# Nanobody designs against a DUF192 domain-containing protein

Target, a DUF192 domain-containing protein from an Actinomycetes bacterium: MTKRLVSVASGSVVAGCVREATTALQRSRGLLATPRLIPGECLLISGGFGLRLGASVHTFGMTYPIDVLFCDRRWKVVHRITAMLPNRLSRWVFTARHIVELPAGTVTSGPLEGDRLRLEP

Starting nanobody, numbered sequentially along the chain: DVQLVESGGGLVHPGGSLRLSCAASGRTVSTLDMGWFRQAPGKDREFVAAIYAPIGRTYYADSVQGRFTISRDNDKNSVYLQMNSLKPEDTAVYYCAAGEASRILSPTFTYDYWGRGTQVTVSS

The predicted pose of the binder on its target:
């Protein structure tokens, strides 16, 4: 079943097709071994014990830019990067519990920091 | 399959230094995310330091920042934790851990392989 990611305040669909990366292999392969995300898709990294101390994102090995949202445990956007270029490393986002990667340009106008998202079936 | 063996633990006075080693077999350490964790009696296992493949980015827990250094030696297929300015609260069993390299760096992501641990005791 395909899940979608929406902004709570606006009701806007941030991504209509959520791909979840829940294993180390899926996280490893989903960015280096798969085609780039297409419009409407996002890659969601949520999971278990894996983000209790937050996270950092890097784009080494990538050949195209992406948008990145870092959300806390209640799905509030706490950090966002628009058009993150290849060969970059983000700051460490200690409160991140969900990381969403999207095609570059998807979140240019929002969701903004402070906005709350919801993952829908 | 990856096997990890820690060594270098022991008893040291406050302010002293120790160097922990983690010898890996089965995979090259430069292809793995590698980390050190510790567990004091009656407490949860906590993150200490990590070195992430392939770029070698390091990350440290706040409580050890500036005192501990993680490094790797590809020739010996080993990872090290240099611990300086040791304090009694550093007393714990220290574990080496390894996982698949990821584009998302997090100290609490699931590590697939764990060593058996080495005891560090900081005491007068």
């Amino acid at each position: 079943m395909t899940k979608r990611l929406v902004s709570v305040a606006s009701g806007s669909v941030v991504a209509g097709c959520v791909r979840e990366a829940t294993t180390a292999l899926q996280r490893s392969r989903g960015l280096l071994a798969t085609p780039r995300l297409i419009p409407g898709e996002c890659l969601l990294i949520s999971g278990g014990f894996g983000l209790r101390l937050g996270a950092s994102v890097h784009t080494f090995g990538m050949t195209y830019p992406i948008d990145v949202l870092f959300c806390d445990r209640r799905w509030k956007v706490v950090h966002r990067i628009t058009a993150m270029l290849p060969n970059r490393l983000s700051r460490w986002v200690f409160t991140a519990r969900h990381i969403v990667e999207l095609p570059a340009g998807t979140v240019t106008s929002g969701p903004l920091e402070g906005d709350r998202l919801r993952l829908e079936p | 399959d990856v096997q990890l063996v820690e060594s270098g633990g022991g008893l040291v006075h406050p302010g002293g230094s120790l160097r922990l080693s983690c010898a890996a077999s089965g995979r090259t350490v430069s292809t793995l995310d590698m980390g050190w964790f510790r567990q004091a009696p009656g407490k949860d296992r906590e993150f200490v330091a990590a070195i992430y493949a392939p770029i070698g980015r390091t990350y440290y827990a706040d409580s050890v920042q500036g005192r501990f250094t993680i490094s790797r030696d590809n020739d010996k297929n080993s990872v090290y934790l240099q611990m300086n300015s040791l304090k009694p609260e550093d007393t714990a069993v220290y574990y080496c851990a390894a996982g698949e390299a990821s584009r998302i760096l997090s100290p609490t992501f699931t590590y697939d392989y764990w060593g058996r641990g080495t005891q560090v005791t900081v005491s007068s």

All structures and effects on binding described here are computed, not measured.

## Design 1: p.Leu105Phe

Leu105, in the binder's CDR3, makes a main-chain hydrogen bond with target Ser56 and lies against that residue, His58 and Trp92. With phenylalanine here, the nanobody is expected to be a weaker binder than the starting design, which remains the running best. No reliable binding mode emerges, perhaps because the rigid ring fits poorly between these target side chains.

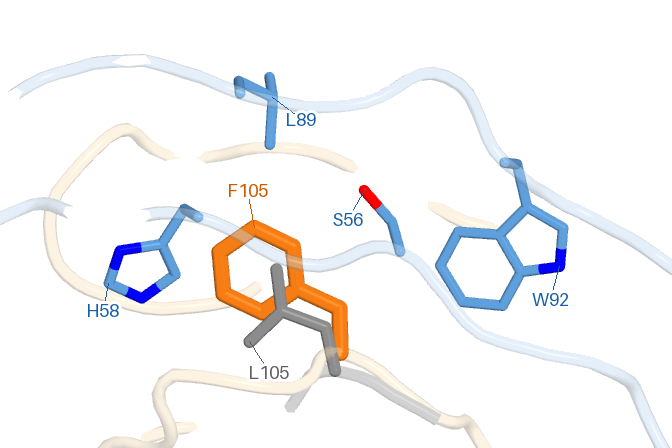
p.Leu105Phe near target Ser56, His58 and Trp92, with the old side chain gray, the new one orange and target residues blue. The close-ups each come from a single predicted structure, whose polar contacts are dashed; a bond that most other predictions lack is treated as absent in the text.

## Design 2: p.Ser106Asp

Binder Ser106, also in CDR3, hydrogen-bonds to the backbone of target Gly50 and Gly54. Aspartate is expected to hurt, and the start is retained. The model cannot place this variant with confidence. A carboxylate cannot donate hydrogen bonds, and its charge may be unwelcome near the loop's carbonyls.

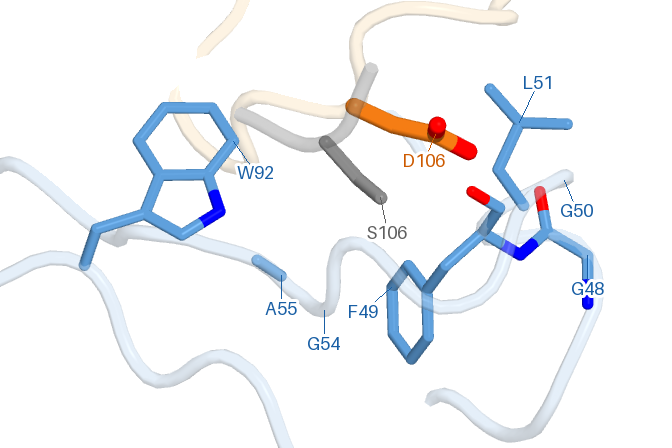
p.Ser106Asp beside target Phe49, Gly50 and Gly54.

## Design 3: p.Pro107Gly

The ring of CDR3 Pro107 rests against target Leu53 and Trp92. The glycine variant is inferior by the score and is dropped. Its position on the target is uncertain. Glycine removes both a nonpolar surface and a backbone restraint, and either loss could be responsible.

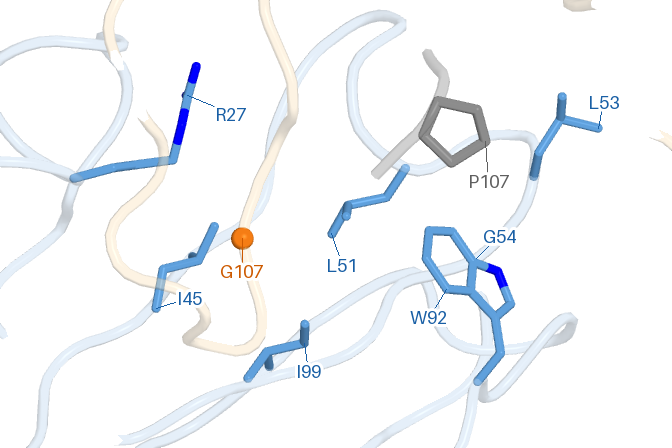
p.Pro107Gly, superimposed on the earlier pose, with target Leu53 and Trp92.

## Design 4: p.Ser102Asn/p.Asp112Gly

In CDR3, the backbone of Ser102 hydrogen-bonds to target His58, while Asp112 only grazes target Ala24. Together the mutations are expected to give a weaker binder, so neither is kept. No dependable complex is predicted, and the effects of enlarging residue 102 and loosening the backbone at 112 cannot be separated.

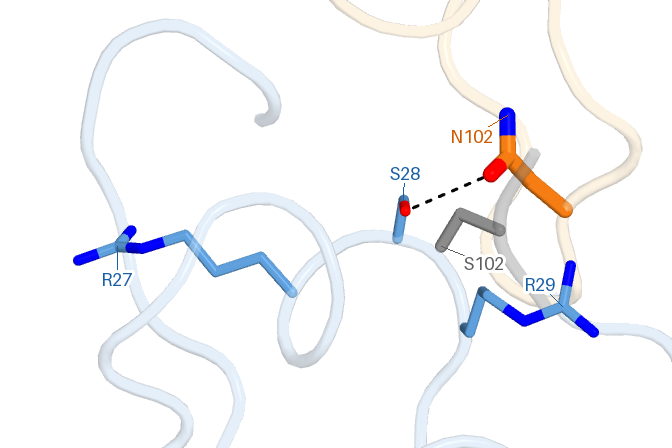
p.Ser102Asn beside target Arg27, Ser28 and Arg29.

## Design 5: p.Pro54Val/p.Ser106Asn

Pro54, in CDR2, has no consistent contact with the target, and CDR3 Ser106 bonds to the backbone of target Gly50 and Gly54. This pair is expected to help, and the design becomes the running best.

Val54 meets target His58 and Phe60, while Asn106 lies against target Phe49 and keeps the bond to Gly54. Binder Ile55 also reaches target His58, and target Arg29 gains a salt bridge from binder Glu100 and a hydrogen bond from the Ala101 backbone. Binder Thr108 and Phe109 lose their packing against target Arg52 and Gly50, respectively. Added nonpolar contact and a neutral hydrogen-bond donor are both plausible benefits, but neither mutation is tested alone.

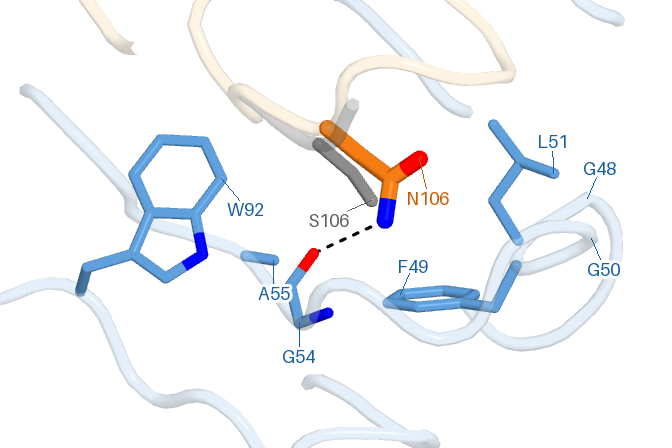
p.Ser106Asn beside target Phe49, Gly50 and Gly54.

## Design 6: p.Val54Ala/p.Arg103Thr

Binder Val54 touches target His58 and Phe60. CDR3 Arg103 pairs its backbone with target Ser28 and His58, also bonds to the backbone of Arg29 and His58, lies along Arg29, Leu32, His58 and Met62, and forms a salt bridge with target Glu101. The double mutant is expected to be a much weaker binder and is discarded. It has no well-defined pose. Threonine lacks arginine's reach and charge, a likely cost, although the smaller residue at 54 may contribute.

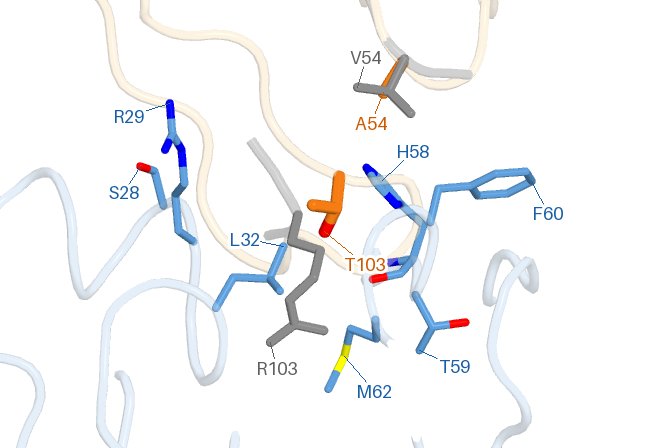
p.Val54Ala/p.Arg103Thr, overlaid on the earlier pose, with target Arg29, Leu32, His58, Phe60 and Met62.

## Design 7: p.Leu105Ser/p.Phe109Ser

Binder Leu105 sits against target Ser56, His58 and Trp92, and Phe109, further along CDR3, against target Arg27, Ser28, Gly48 and Phe49. By the score, the serine pair is far inferior, leaving design 5 as the running best. No convincing complex forms in the model. Shrinking both hydrophobic side chains probably removes too much buried surface, though the share of each is unknown.

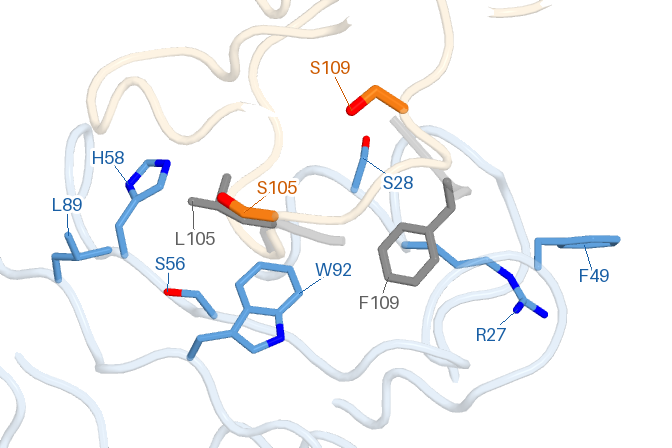
p.Leu105Ser/p.Phe109Ser with target Arg27, Phe49, Ser56, His58 and Trp92.

## Design 8: p.Ser102Leu/p.Ile104Thr

Binder Ser102 touches target Ser28 and bonds through its backbone to His58. CDR3 Ile104 contacts target Arg27, Ser28, Ile45 and Val57 and shares a main-chain hydrogen bond with Ser28. These mutations are expected to hurt severely and are not carried forward. The binding mode is unresolved. Crowding at 102, added polarity at 104, or both could be the cause.

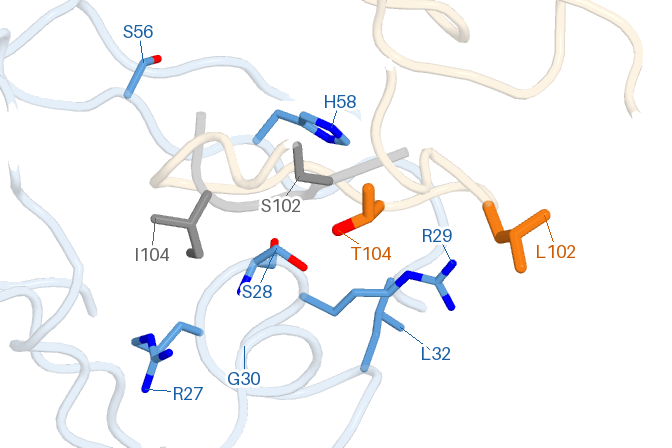
p.Ser102Leu/p.Ile104Thr, placed on the earlier pose, with target Arg27, Ser28, Arg29 and His58.

## Design 9: p.Ser102Ala

This mutation removes only the hydroxyl of binder Ser102, which contacts target Ser28 and His58. Predicted binding is essentially unchanged, and the running best keeps serine. Ala102 preserves both the Ser28 contact and the backbone bond to His58, suggesting that the hydroxyl is dispensable.

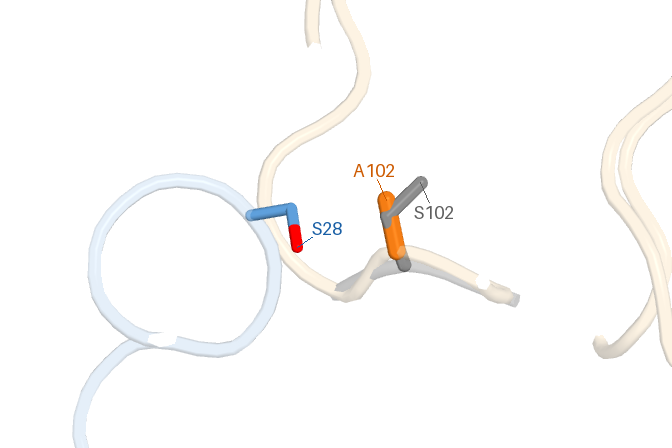
p.Ser102Ala next to target Ser28.

## Design 10: p.Tyr59Gln

Tyr59, in the binder's CDR2, leans on target Trp92 and Phe94. The glutamine variant is expected to be a stronger binder and replaces design 5 as the running best.

Gln59 hydrogen-bonds to target Ser56 and the Ser90 backbone, and touches Leu89. Binder framework Phe47 now meets target Trp92, binder Tyr52 reaches Leu89, and binder Arg57 reaches Phe60. Target His58 loses binder Val54, Leu89 loses binder Ile55, and Arg29 loses its salt bridge with binder Glu100. The flexible amide seems to satisfy polar groups that tyrosine leaves unused, while another aromatic residue covers Trp92.

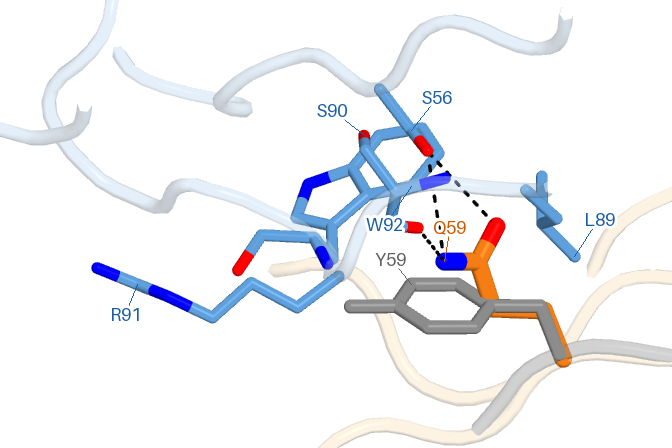
p.Tyr59Gln with target Ser56, Leu89, Ser90 and Trp92, the old binder superimposed on the new pose.

## Design 11: p.Tyr52His/p.Asn106Leu

CDR2 Tyr52 contacts target Leu89, whereas binder Asn106 now only brushes target Gly54 and Ala55. The combination is far inferior by the score, and design 10 stands. The model settles on no trustworthy pose. Histidine offers Leu89 less nonpolar surface, and leucine puts a nonpolar group beside polar target backbone, but the sparse original contacts do not readily explain so large a drop.

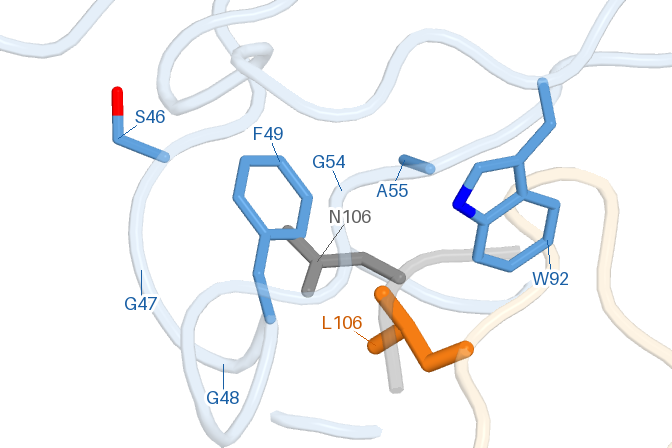
p.Asn106Leu near target Phe49, Gly54 and Ala55.

## Design 12: p.Arg103Gln

Binder Arg103 links target Ser28, Arg29, Leu32, His58 and Met62 and pairs its charge with target Glu101. Glutamine is expected to make the nanobody a much weaker binder and is not adopted.

The pose moves, and Gln103 retains only the main-chain bond with target Ser28 and contact with Leu32. Binder Ser102 loses a hydrogen bond to the target Ser28 backbone, Ile104 leaves target Arg27, and Pro107 leaves target Trp92. A shorter, neutral side chain apparently cannot anchor the loop as arginine does.

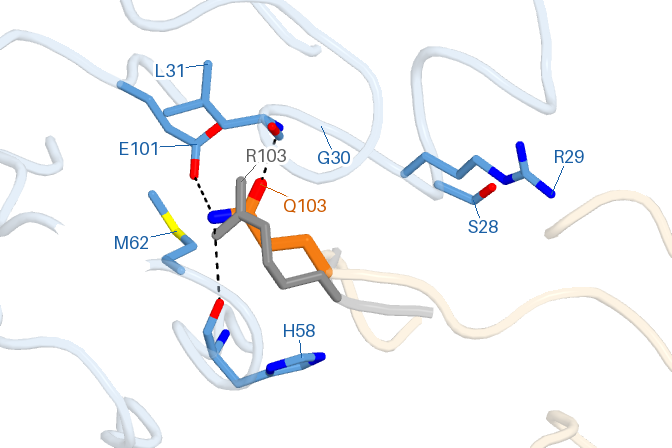
p.Arg103Gln with target Ser28, Arg29, His58, Met62 and Glu101.

## Design 13: p.Ser102Tyr

In the running best, binder Ser102 sits against target Ser28, bonds to its backbone, and also bonds to His58. Tyrosine is expected to hurt greatly, so serine stays.

The nanobody is displaced, and Tyr102 touches only target Arg27. Neighboring binder Arg103 loses its bond with target Ser28 and its contacts with Arg29. Since alanine is tolerated, bulk is the likely problem. This also fits the paired designs containing asparagine or leucine here.

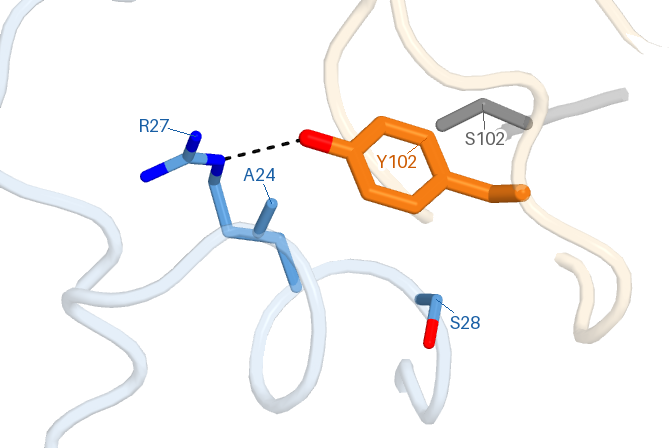
p.Ser102Tyr beside target Ala24, Arg27 and Ser28.

## Design 14: p.Ile104Asn

Binder Ile104 nestles among target Arg27, Ser28, Gly30, Ile45 and Val57, with a main-chain bond to Ser28. The asparagine variant is far inferior by the score and is set aside.

Asn104 keeps its Ser28 interactions and adds a bond to the target Arg27 backbone, but no longer reaches Ile45 or Val57. Binder Phe109 also loses target Ile45. The new hydrogen bond apparently cannot compensate for leaving these hydrophobic strand residues uncovered.

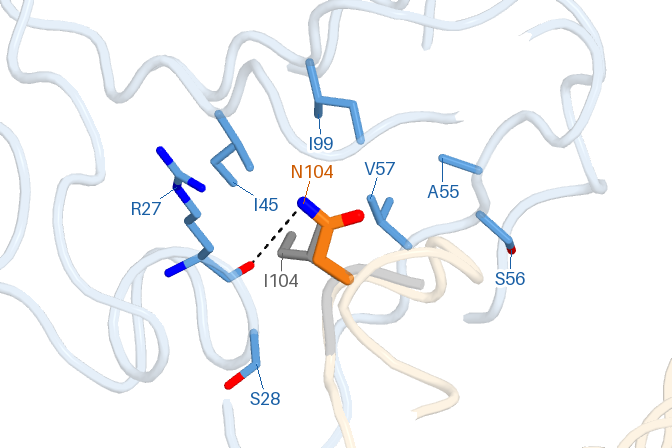
p.Ile104Asn with target Arg27, Ser28, Ile45 and Val57.

## Design 15: p.Ala101Pro

Binder Ala101, in CDR3, makes no lasting target contact in the running best. Proline is expected to help, and this design becomes the new running best.

Pro101 also stays clear of the target, while binder Arg57 loses its packing against target Phe60 and Ser102 its packing against target Ser28. The contacts therefore do not explain the gain. Proline may stiffen the loop just ahead of its binding segment.

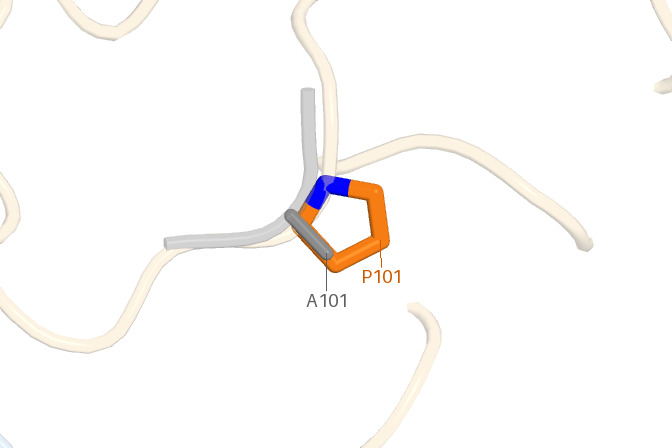
p.Ala101Pro, with no target residue near enough to be drawn.

## Design 16: p.Arg103Trp

Binder Arg103 still bonds to target Ser28, Arg29 and His58, contacts Leu32 and Met62, and forms the salt bridge with target Glu101. A much weaker binder is expected with tryptophan, and design 15 is retained.

Trp103 keeps the main-chain bond with target Ser28 and lies against Arg29, Leu32 and His58, but the salt bridge and other hydrogen bonds disappear. Binder Arg57 regains target Phe60, while Ile104 loses packing against target Arg27 and Ser28, and Leu105 against Trp92. As glutamine and tryptophan both fare badly, this site probably needs charge and hydrogen bonding at arginine's reach.

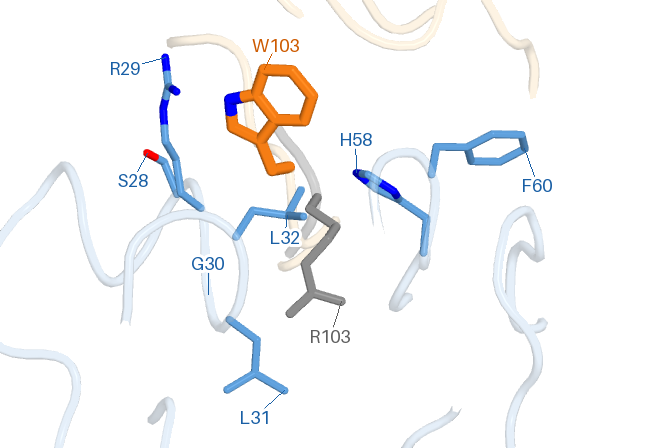
p.Arg103Trp with target Ser28, Arg29, Leu32 and His58.

## Design 17: p.Leu105Phe

The mutation from design 1 recurs in the running best, where binder Leu105 still contacts target Ser56, His58 and Trp92. It is expected to hurt substantially, and leucine is kept.

Phe105 preserves these interactions and adds target Leu89. Binder Phe47 trades target Trp92 for Leu53, and Val54 gains target His58 and Phe60, while binder Arg45 loses target Leu53 and Tyr52 loses Leu89. The local contacts do not explain the large decline, although the ring may force its neighbors into a poorer arrangement.

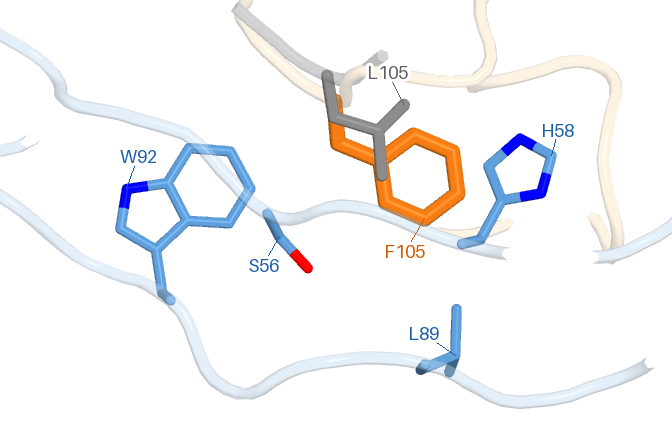
p.Leu105Phe among target Ser56, His58, Leu89 and Trp92.

## Final design and interface requirements

Design 15 is the overall best. It carries p.Pro54Val/p.Tyr59Gln/p.Ala101Pro/p.Ser106Asn, has a confidently predicted interface, and is expected to be a much stronger binder than the start.

Final sequence: DVQLVESGGGLVHPGGSLRLSCAASGRTVSTLDMGWFRQAPGKDREFVAAIYAVIGRTQYADSVQGRFTISRDNDKNSVYLQMNSLKPEDTAVYYCAAGEPSRILNPTFTYDYWGRGTQVTVSS

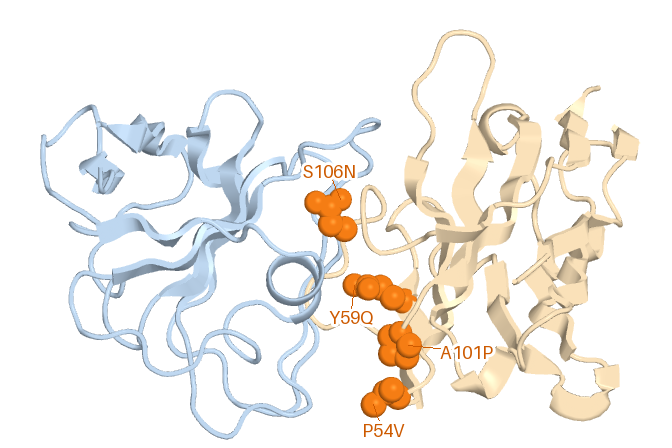
The final complex, with the target pale blue, the binder pale orange and side chains that differ from the start as orange spheres.

The predictions favor an interface centered on binder residues 102 to 105, whose backbone bonds to target Ser28, Ser56 and His58. They favor a small residue at 102, arginine at 103 to reach target Glu101, isoleucine at 104 to cover target Ile45 and Val57, and leucine at 105 between target His58 and Trp92. Proline is preferred at 107, against target Leu53 and Trp92, and at 101, where it may shape the loop. Binder Phe109, against target Arg27 and Gly47, is changed only within a pair, so its own importance is less certain.

In CDR2, the predictions favor glutamine at 59, bonding to target Ser56 and Ser90. Binder Tyr52, Ile55 and Arg57 meet target Leu89, His58 and Phe60, and framework Phe37, Arg45, Glu46 and Phe47 cover target Leu53, Trp92 and Phe94. Binder Val54 and Asn106 are supported only as a pair, and neither holds a steady contact in the final model.

The predictions argue against bulk at binder position 102, loss of arginine at 103, a polar side chain at 104, phenylalanine at 105, aspartate at 106 and glycine at 107.